The target was a bacterial multi-ubiquitin domain-containing protein.

Target sequence: MEQQQRIGTQVEGKFFTIFVDGKEFHLEQSTITGGEIMDLAGISRDVGLIQILEDGTQVQVQPDEVVELQPGRRFKKAPRFVRG

Starting nanobody, numbered sequentially along the chain: DVQLVESGGGLVQAGGSLGLSCAASGTISSRNVMGWYRQAPGKQREMVATSISSGVTSYADSAKGRFTISRDNAKNTVYLQMNSLKPEDTAVYYCNYLEILGDGGTYDYWGQGTQVTVSS

In silico complex, binder last:
């Protein structure tokens, strides 16, 4: 089995910390989609994702929406319906 | 079902390096998370690094800058390169395959675990 190396595709030494449902994730890239955040955090994409802004405002993030990473961006899974 | 075959692990001196490998086989979903977790004696199992199918990676704070996760989707294999190892990294390391279900649920598959021991 041949080992794959990541060469020239990574911004070495730069990490963006985000929080999803209070869990810390350190990402080595400048952008991510809402769907990728959900995948990363183990949230089914049909549940949905909420970003919590610095002023406390909560906004929905669409799965195909590109999010620019900045340190400390906070997310949570969208509230579940308990009745269908 | 998914089966995970891990390799790597062993004894290494502080400051050294070690590589882990985990190959997944069986019914592989197009949307999954593979990664490495570890459990030290007396501690809860904790995430070390994960990689989603699209290639996005994430790291625990204790691993960033020292560990590198990579994956080969064609081989359904995930790798963990561990550099600058510390005695605190001593743990059983487990490969994880997380299937994300459409109803908001998940299902985890786990490898058998491999011991990593970092001597001071």
């Amino acid at each position: 089995m041949e080992q794959q190396q990541r060469i020239g595709t990574q911004v070495e030494g730069k990490f963006f910390t985000i929080f999803v449902d209070g869990k810390e994730f350190h990402l080595e890239q400048s952008t991510i989609t809402g769907g990728e955040i959900m995948d990363l955090a183990g949230i089914s994409r049909d549940v949905g994702l909420i970003q919590i802004l610095e002023d406390g405002t909560q906004v929905q993030v669409q799965p195909d929406e590109v999010v620019e990473l900045q340190p400390g961006r906070r997310f949570k899974k969208a509230p579940r319906f308990v009745r269908g | 079902d998914v089966q995970l075959v891990e390799s790597g692990g062993g004894l290494v001196q502080a400051g050294g390096s070690l590589g882990l490998s985990c190959a997944a086989s069986g019914t592989i979903s197009s949307r999954n998370v593979m990664g490495w977790y570890r459990q030290a004696p007396g501690k809860q199992r904790e995430m070390v690094a994960t990689s989603i199918s699209s290639g996005v990676t994430s790291y625990a704070d204790s691993a960033k800058g020292r560990f590198t996760i990579s994956r080969d989707n064609a081989k359904n294999t995930v790798y963990l390169q561990m550099n600058s190892l510390k005695p605190e990294d001593t743990a059983v390391y487990y490969c994880n395959y997380l299937e994300i279900l459409g109803d908001g649920g998940t299902y985890d598959y786990w490898g058998q675990g491999t011991q990593v021991t970092v001597s001071s």

Every structure and effect reported here came from a model's prediction of the interface, and none was measured.

The first mutant carried T50->L in the binder's CDR2, a swap predicted to be favorable for binding. T50 had only grazed the target's L40, whereas leucine rested against it. A fully nonpolar side chain probably suited this hydrophobic neighbor better than one bearing a hydroxyl. L50 entered the parent sequence, the best design so far and the basis for the next swap.

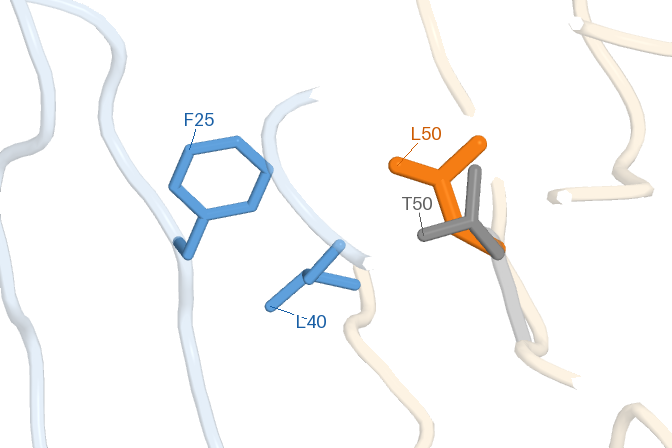
T50->L beside target F25 and L40, with the old side chain in gray, the new one in orange and target residues in blue. Each close-up shows one of several predicted models, with close polar atoms joined by dashes; the text counts only contacts that most of the models share.

The model said that S58->A, also in CDR2, strengthened the interface. Alanine gave up serine's hydrogen bond to the backbone of target H26 but stayed against target F25 and L40, suggesting that a small nonpolar group mattered more here than that bond. Elsewhere, binder V33 gained contact with target D39, while binder V56 and I100 lost some packing. A58 was carried forward.

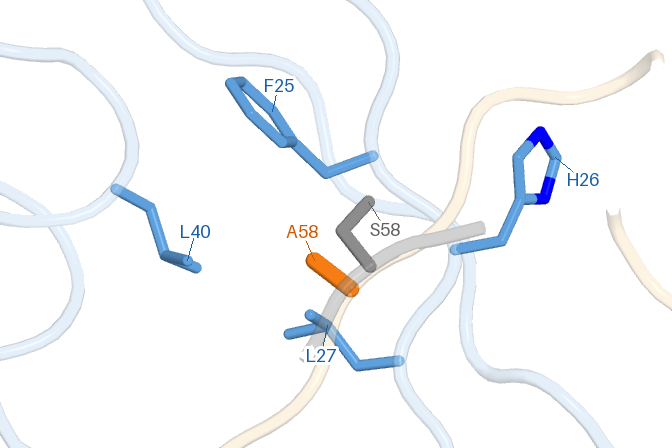
S58->A with target F25, H26, L27 and L40.

The I100->L mutant, in CDR3, showed essentially unchanged predicted binding. Both isomers lay against target D39, so the position of the side chain's branch seemed to matter little. The parent sequence kept I100.

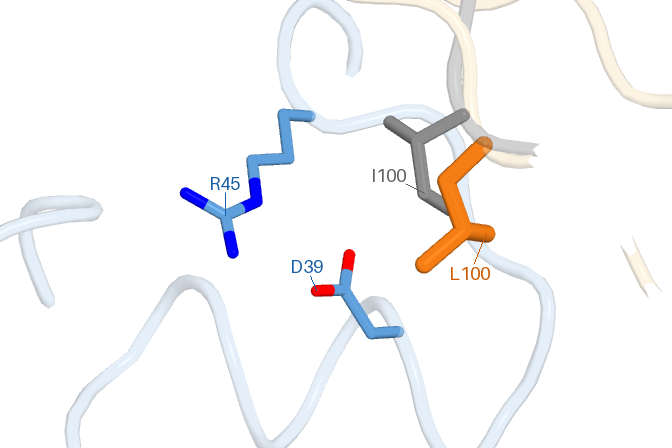
I100->L with target D39 and R45.

Predicted binding after V56->S in CDR2 was far worse than that of the parent sequence. Valine had packed against target Q29 and E36, and serine hydrogen-bonded to them instead. Polar groups must shed water to pair up, and the new bonds probably could not repay that cost and the loss of valine's nonpolar surface. V56 stayed.

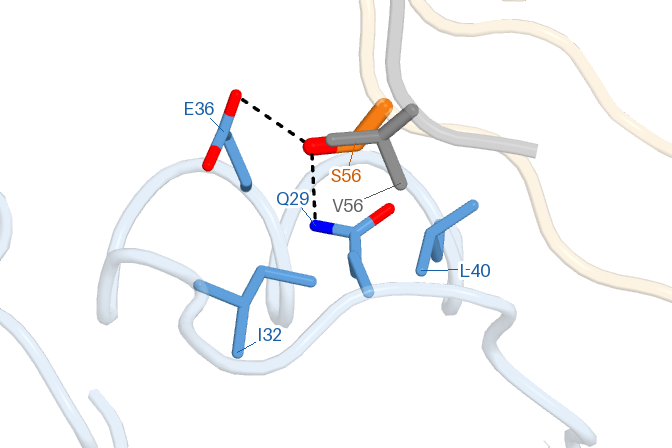
V56->S with target Q29, I32, E36 and L40.

L50->F was computed to be strongly unfavorable for binding. In the parent sequence, this CDR2 leucine now touched both F25 and L40 of the target, but phenylalanine kept only L40. The larger, rigid ring probably fitted the space poorly despite being hydrophobic, and the swap was dropped.

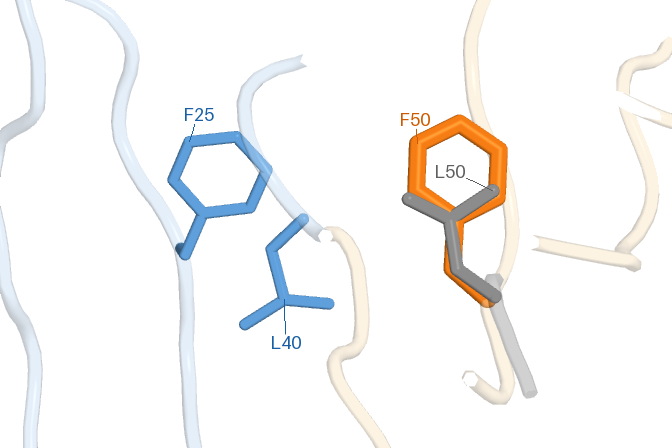
L50->F with target F25 and L40.

According to the model, A58->H greatly weakened the interface. Alanine had nestled against target F25 and L40, but the mutant could not be placed reliably on the target, leaving its contacts unknown. A bulky, polar ring may have been too much for a site that suited a methyl group. A58 remained.

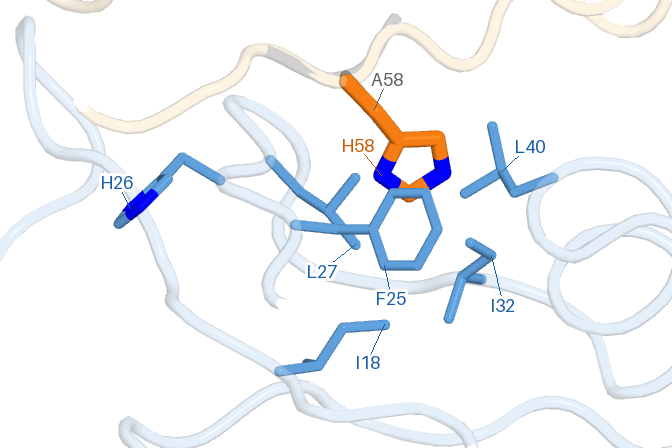
The A58->H mutant laid onto the parent sequence's pose, with target I18, F25, H26, L27, I32 and L40.

The T57->I mutant, in CDR2, showed about the same modelled binding as the parent sequence. Either residue only skimmed the target's stretch from H26 to Q29, so the added hydrophobic surface apparently had little to cover. T57 was retained.

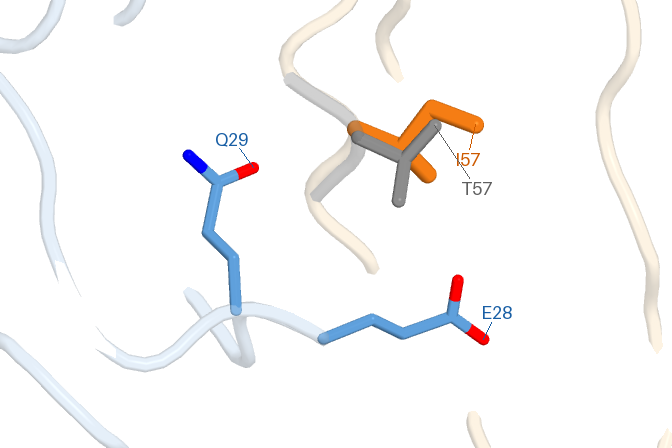
T57->I with target E28 and Q29.

After Y59->R in CDR2, expected binding was worse than that of the parent sequence. Arginine preserved the contact with target F15 and the backbone-to-backbone hydrogen bond with target H26, and it replaced tyrosine's packing against target E28 with a salt bridge. That charge pair may not have offset the cost of desolvating and ordering a long, flexible side chain. Y59 stayed.

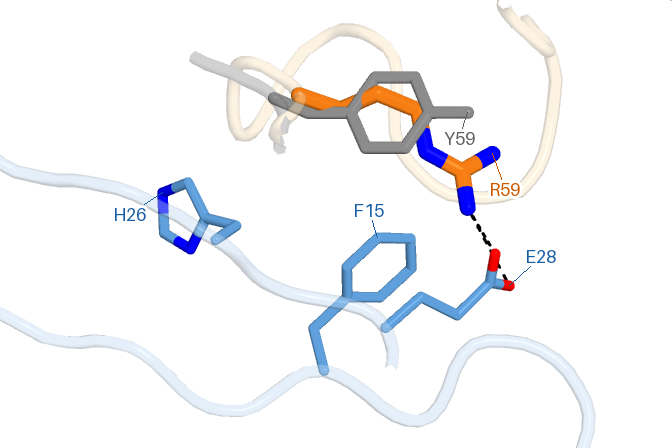
Y59->R with target F15, H26 and E28.

I100->Y was predicted to be neutral for binding. Where isoleucine had simply leaned on target D39, tyrosine also hydrogen-bonded to its side chain and backbone and reached target S44. The richer contacts did not account for the flat result, and the parent sequence was unchanged.

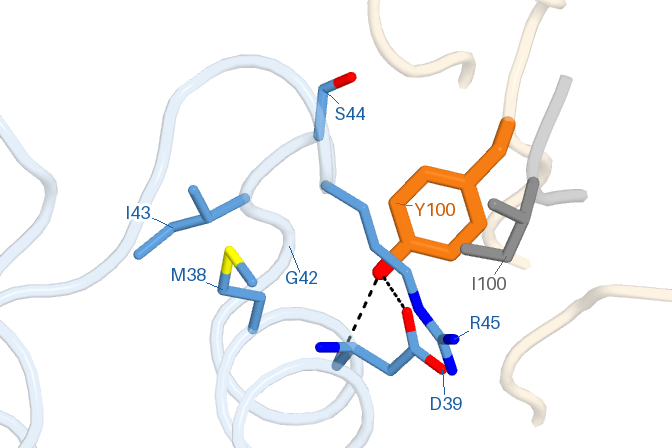
I100->Y with target M38, D39, G42, I43, S44 and R45.

The model indicated that G105->T in CDR3 left the interface about as strong as before. Glycine and threonine alike only brushed target S44, which suggested a position at the fringe of the site. The swap was not kept.

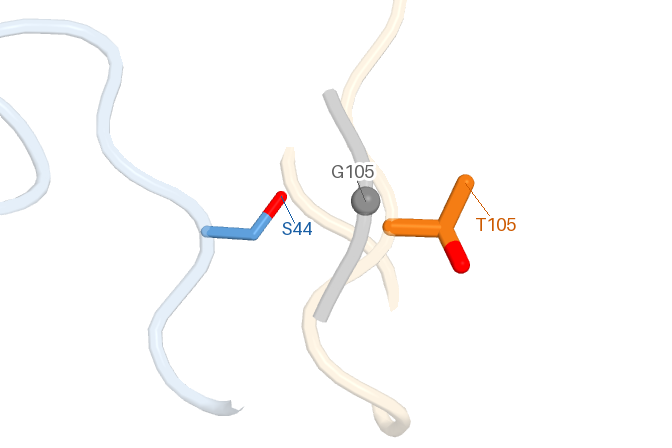
G105->T with target S44.

The L50->V mutant showed little change in predicted binding. The shorter valine lost target F25 and scarcely reached target L40. Meanwhile, binder I100 gained packing against target G42 and S44, and the backbone of binder L101 hydrogen-bonded to that serine. These CDR3 contacts may have compensated, or aliphatic character may have mattered more than reach at position 50. The parent sequence kept L50.

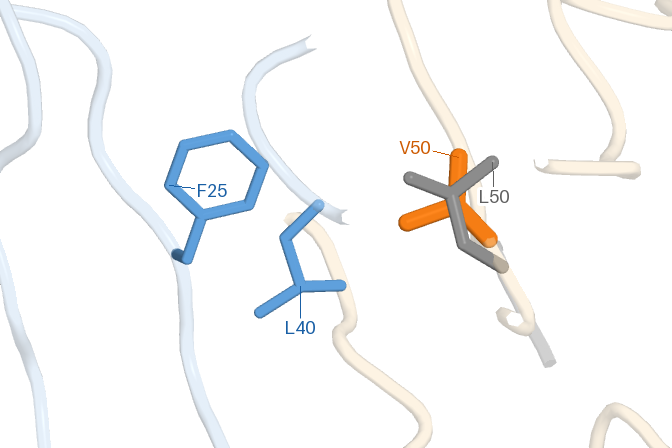
L50->V with target F25 and L40.

Computed binding after V56->H fell below that of the parent sequence. Histidine kept valine's contacts with target Q29 and E36, hydrogen-bonded to both and to the backbone of target T31, and touched target I32. As with serine, extra hydrogen bonds accompanied a poorer result, pointing to a preference for a nonpolar side chain here. V56 was retained.

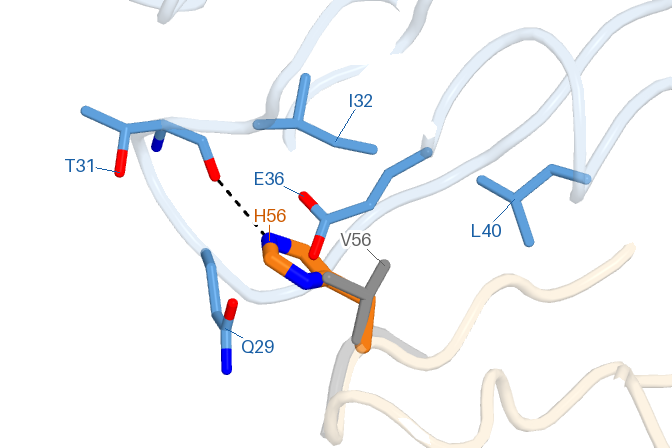
V56->H with target Q29, T31, I32, E36 and L40.

Y59->V was neutral for binding in the prediction. Valine held on to target F15 and the backbone hydrogen bond with target H26, although contact with target E28 disappeared, as did a salt bridge between binder R31 and target D39. The aromatic ring thus appeared dispensable, but with no gain from the swap, Y59 stayed.

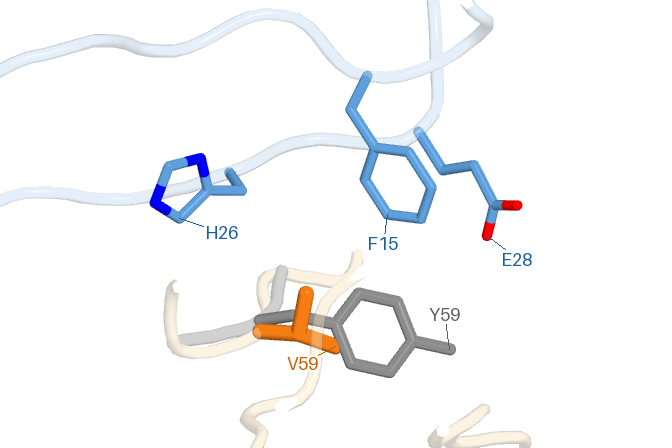
Y59->V with target F15, H26 and E28.

In the model, G105->N neither strengthened nor weakened the interface appreciably. Like glycine, asparagine made only glancing contact with target S44, and its amide seemed to find no partner. G105 remained.

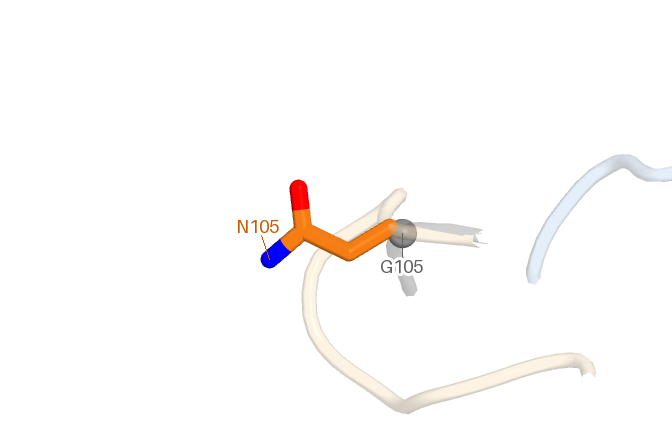
G105->N, with the old binder laid onto the new pose and no target residue near enough to be drawn.

The R31->Y mutant, in CDR1, showed improved predicted binding. Arginine had formed a salt bridge with target D39 but also pressed against the similarly charged target R45. Tyrosine hydrogen-bonded to both and packed against D39, probably relieving the repulsion while still engaging this pair of opposite charges. Elsewhere, the backbone of binder T57 gained a hydrogen bond to target Q29, while binder V33, V56 and A58 lost contact with target D39, E36 and F25, respectively. Y31 joined the parent sequence.

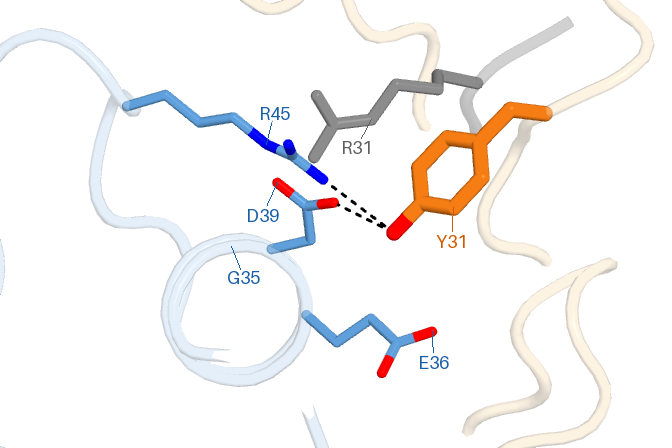
R31->Y with target G35, E36, D39 and R45.

Binding after A58->M was predicted to be worse than that of the updated parent sequence. Alanine had rested on target L40 alone, while methionine also reached target F25 and L27. Broader contact did not mean a better fit: the long side chain may have crowded the interface, in keeping with the histidine result. A58 was kept.

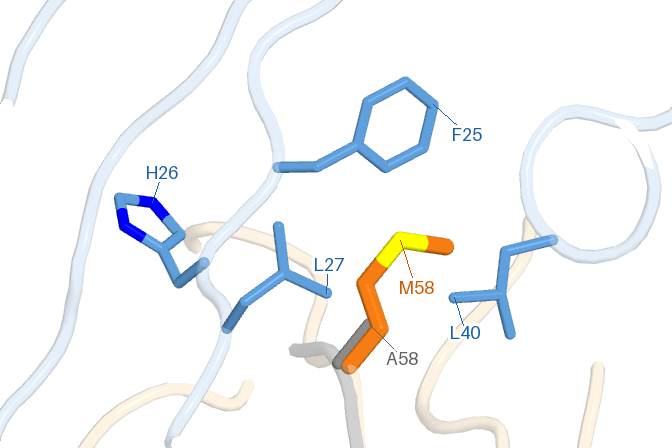
A58->M with target F25, H26, L27 and L40.

The best design overall combined T50->L, S58->A and R31->Y. Its predicted binding was far better than that of the starting nanobody, and its interface was modelled with confidence.

Final sequence: DVQLVESGGGLVQAGGSLGLSCAASGTISSYNVMGWYRQAPGKQREMVALSISSGVTAYADSAKGRFTISRDNAKNTVYLQMNSLKPEDTAVYYCNYLEILGDGGTYDYWGQGTQVTVSS

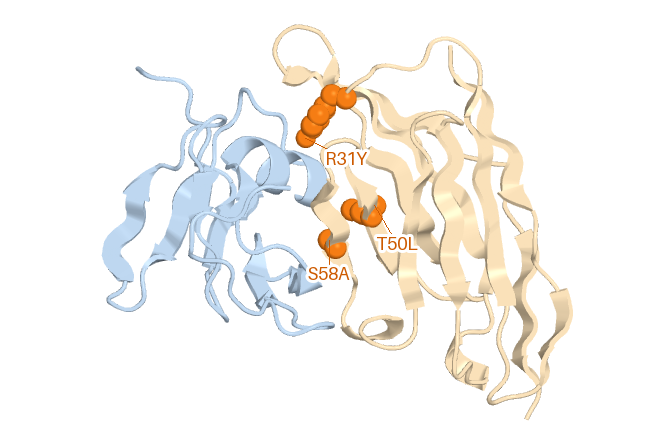
The whole final complex, with the target in pale blue, the binder in pale orange and the side chains that differ from the start as orange spheres.

Against this target, the predictions favored a binder whose CDR2 covered the hydrophobic surface around target L40 with modestly sized nonpolar side chains. That meant leucine or valine at binder position 50, alanine at 58, and valine at 56 beside target Q29 and I32. Binder position 59 paired its backbone with target H26 and accepted tyrosine or valine against target F15. In CDR1, position 31 did better with an uncharged, hydrogen-bonding tyrosine facing target D39 and R45. Binder I52 and S54 met target E36, and framework residues M47, D61 and K64 added contacts around target F25 and H26, though their preferences went untested. CDR3 positions 100 and 105, like CDR2 position 57, tolerated the swaps tried without benefiting.

The predictions argued against an aromatic ring at binder position 50, bulk at 58, polar side chains at 56, arginine at 59 and a positive charge next to target R45. Additional hydrogen bonds or a new salt bridge did not by themselves improve predicted binding, and matching each side chain's size and polarity to its surroundings appeared to be the better guide.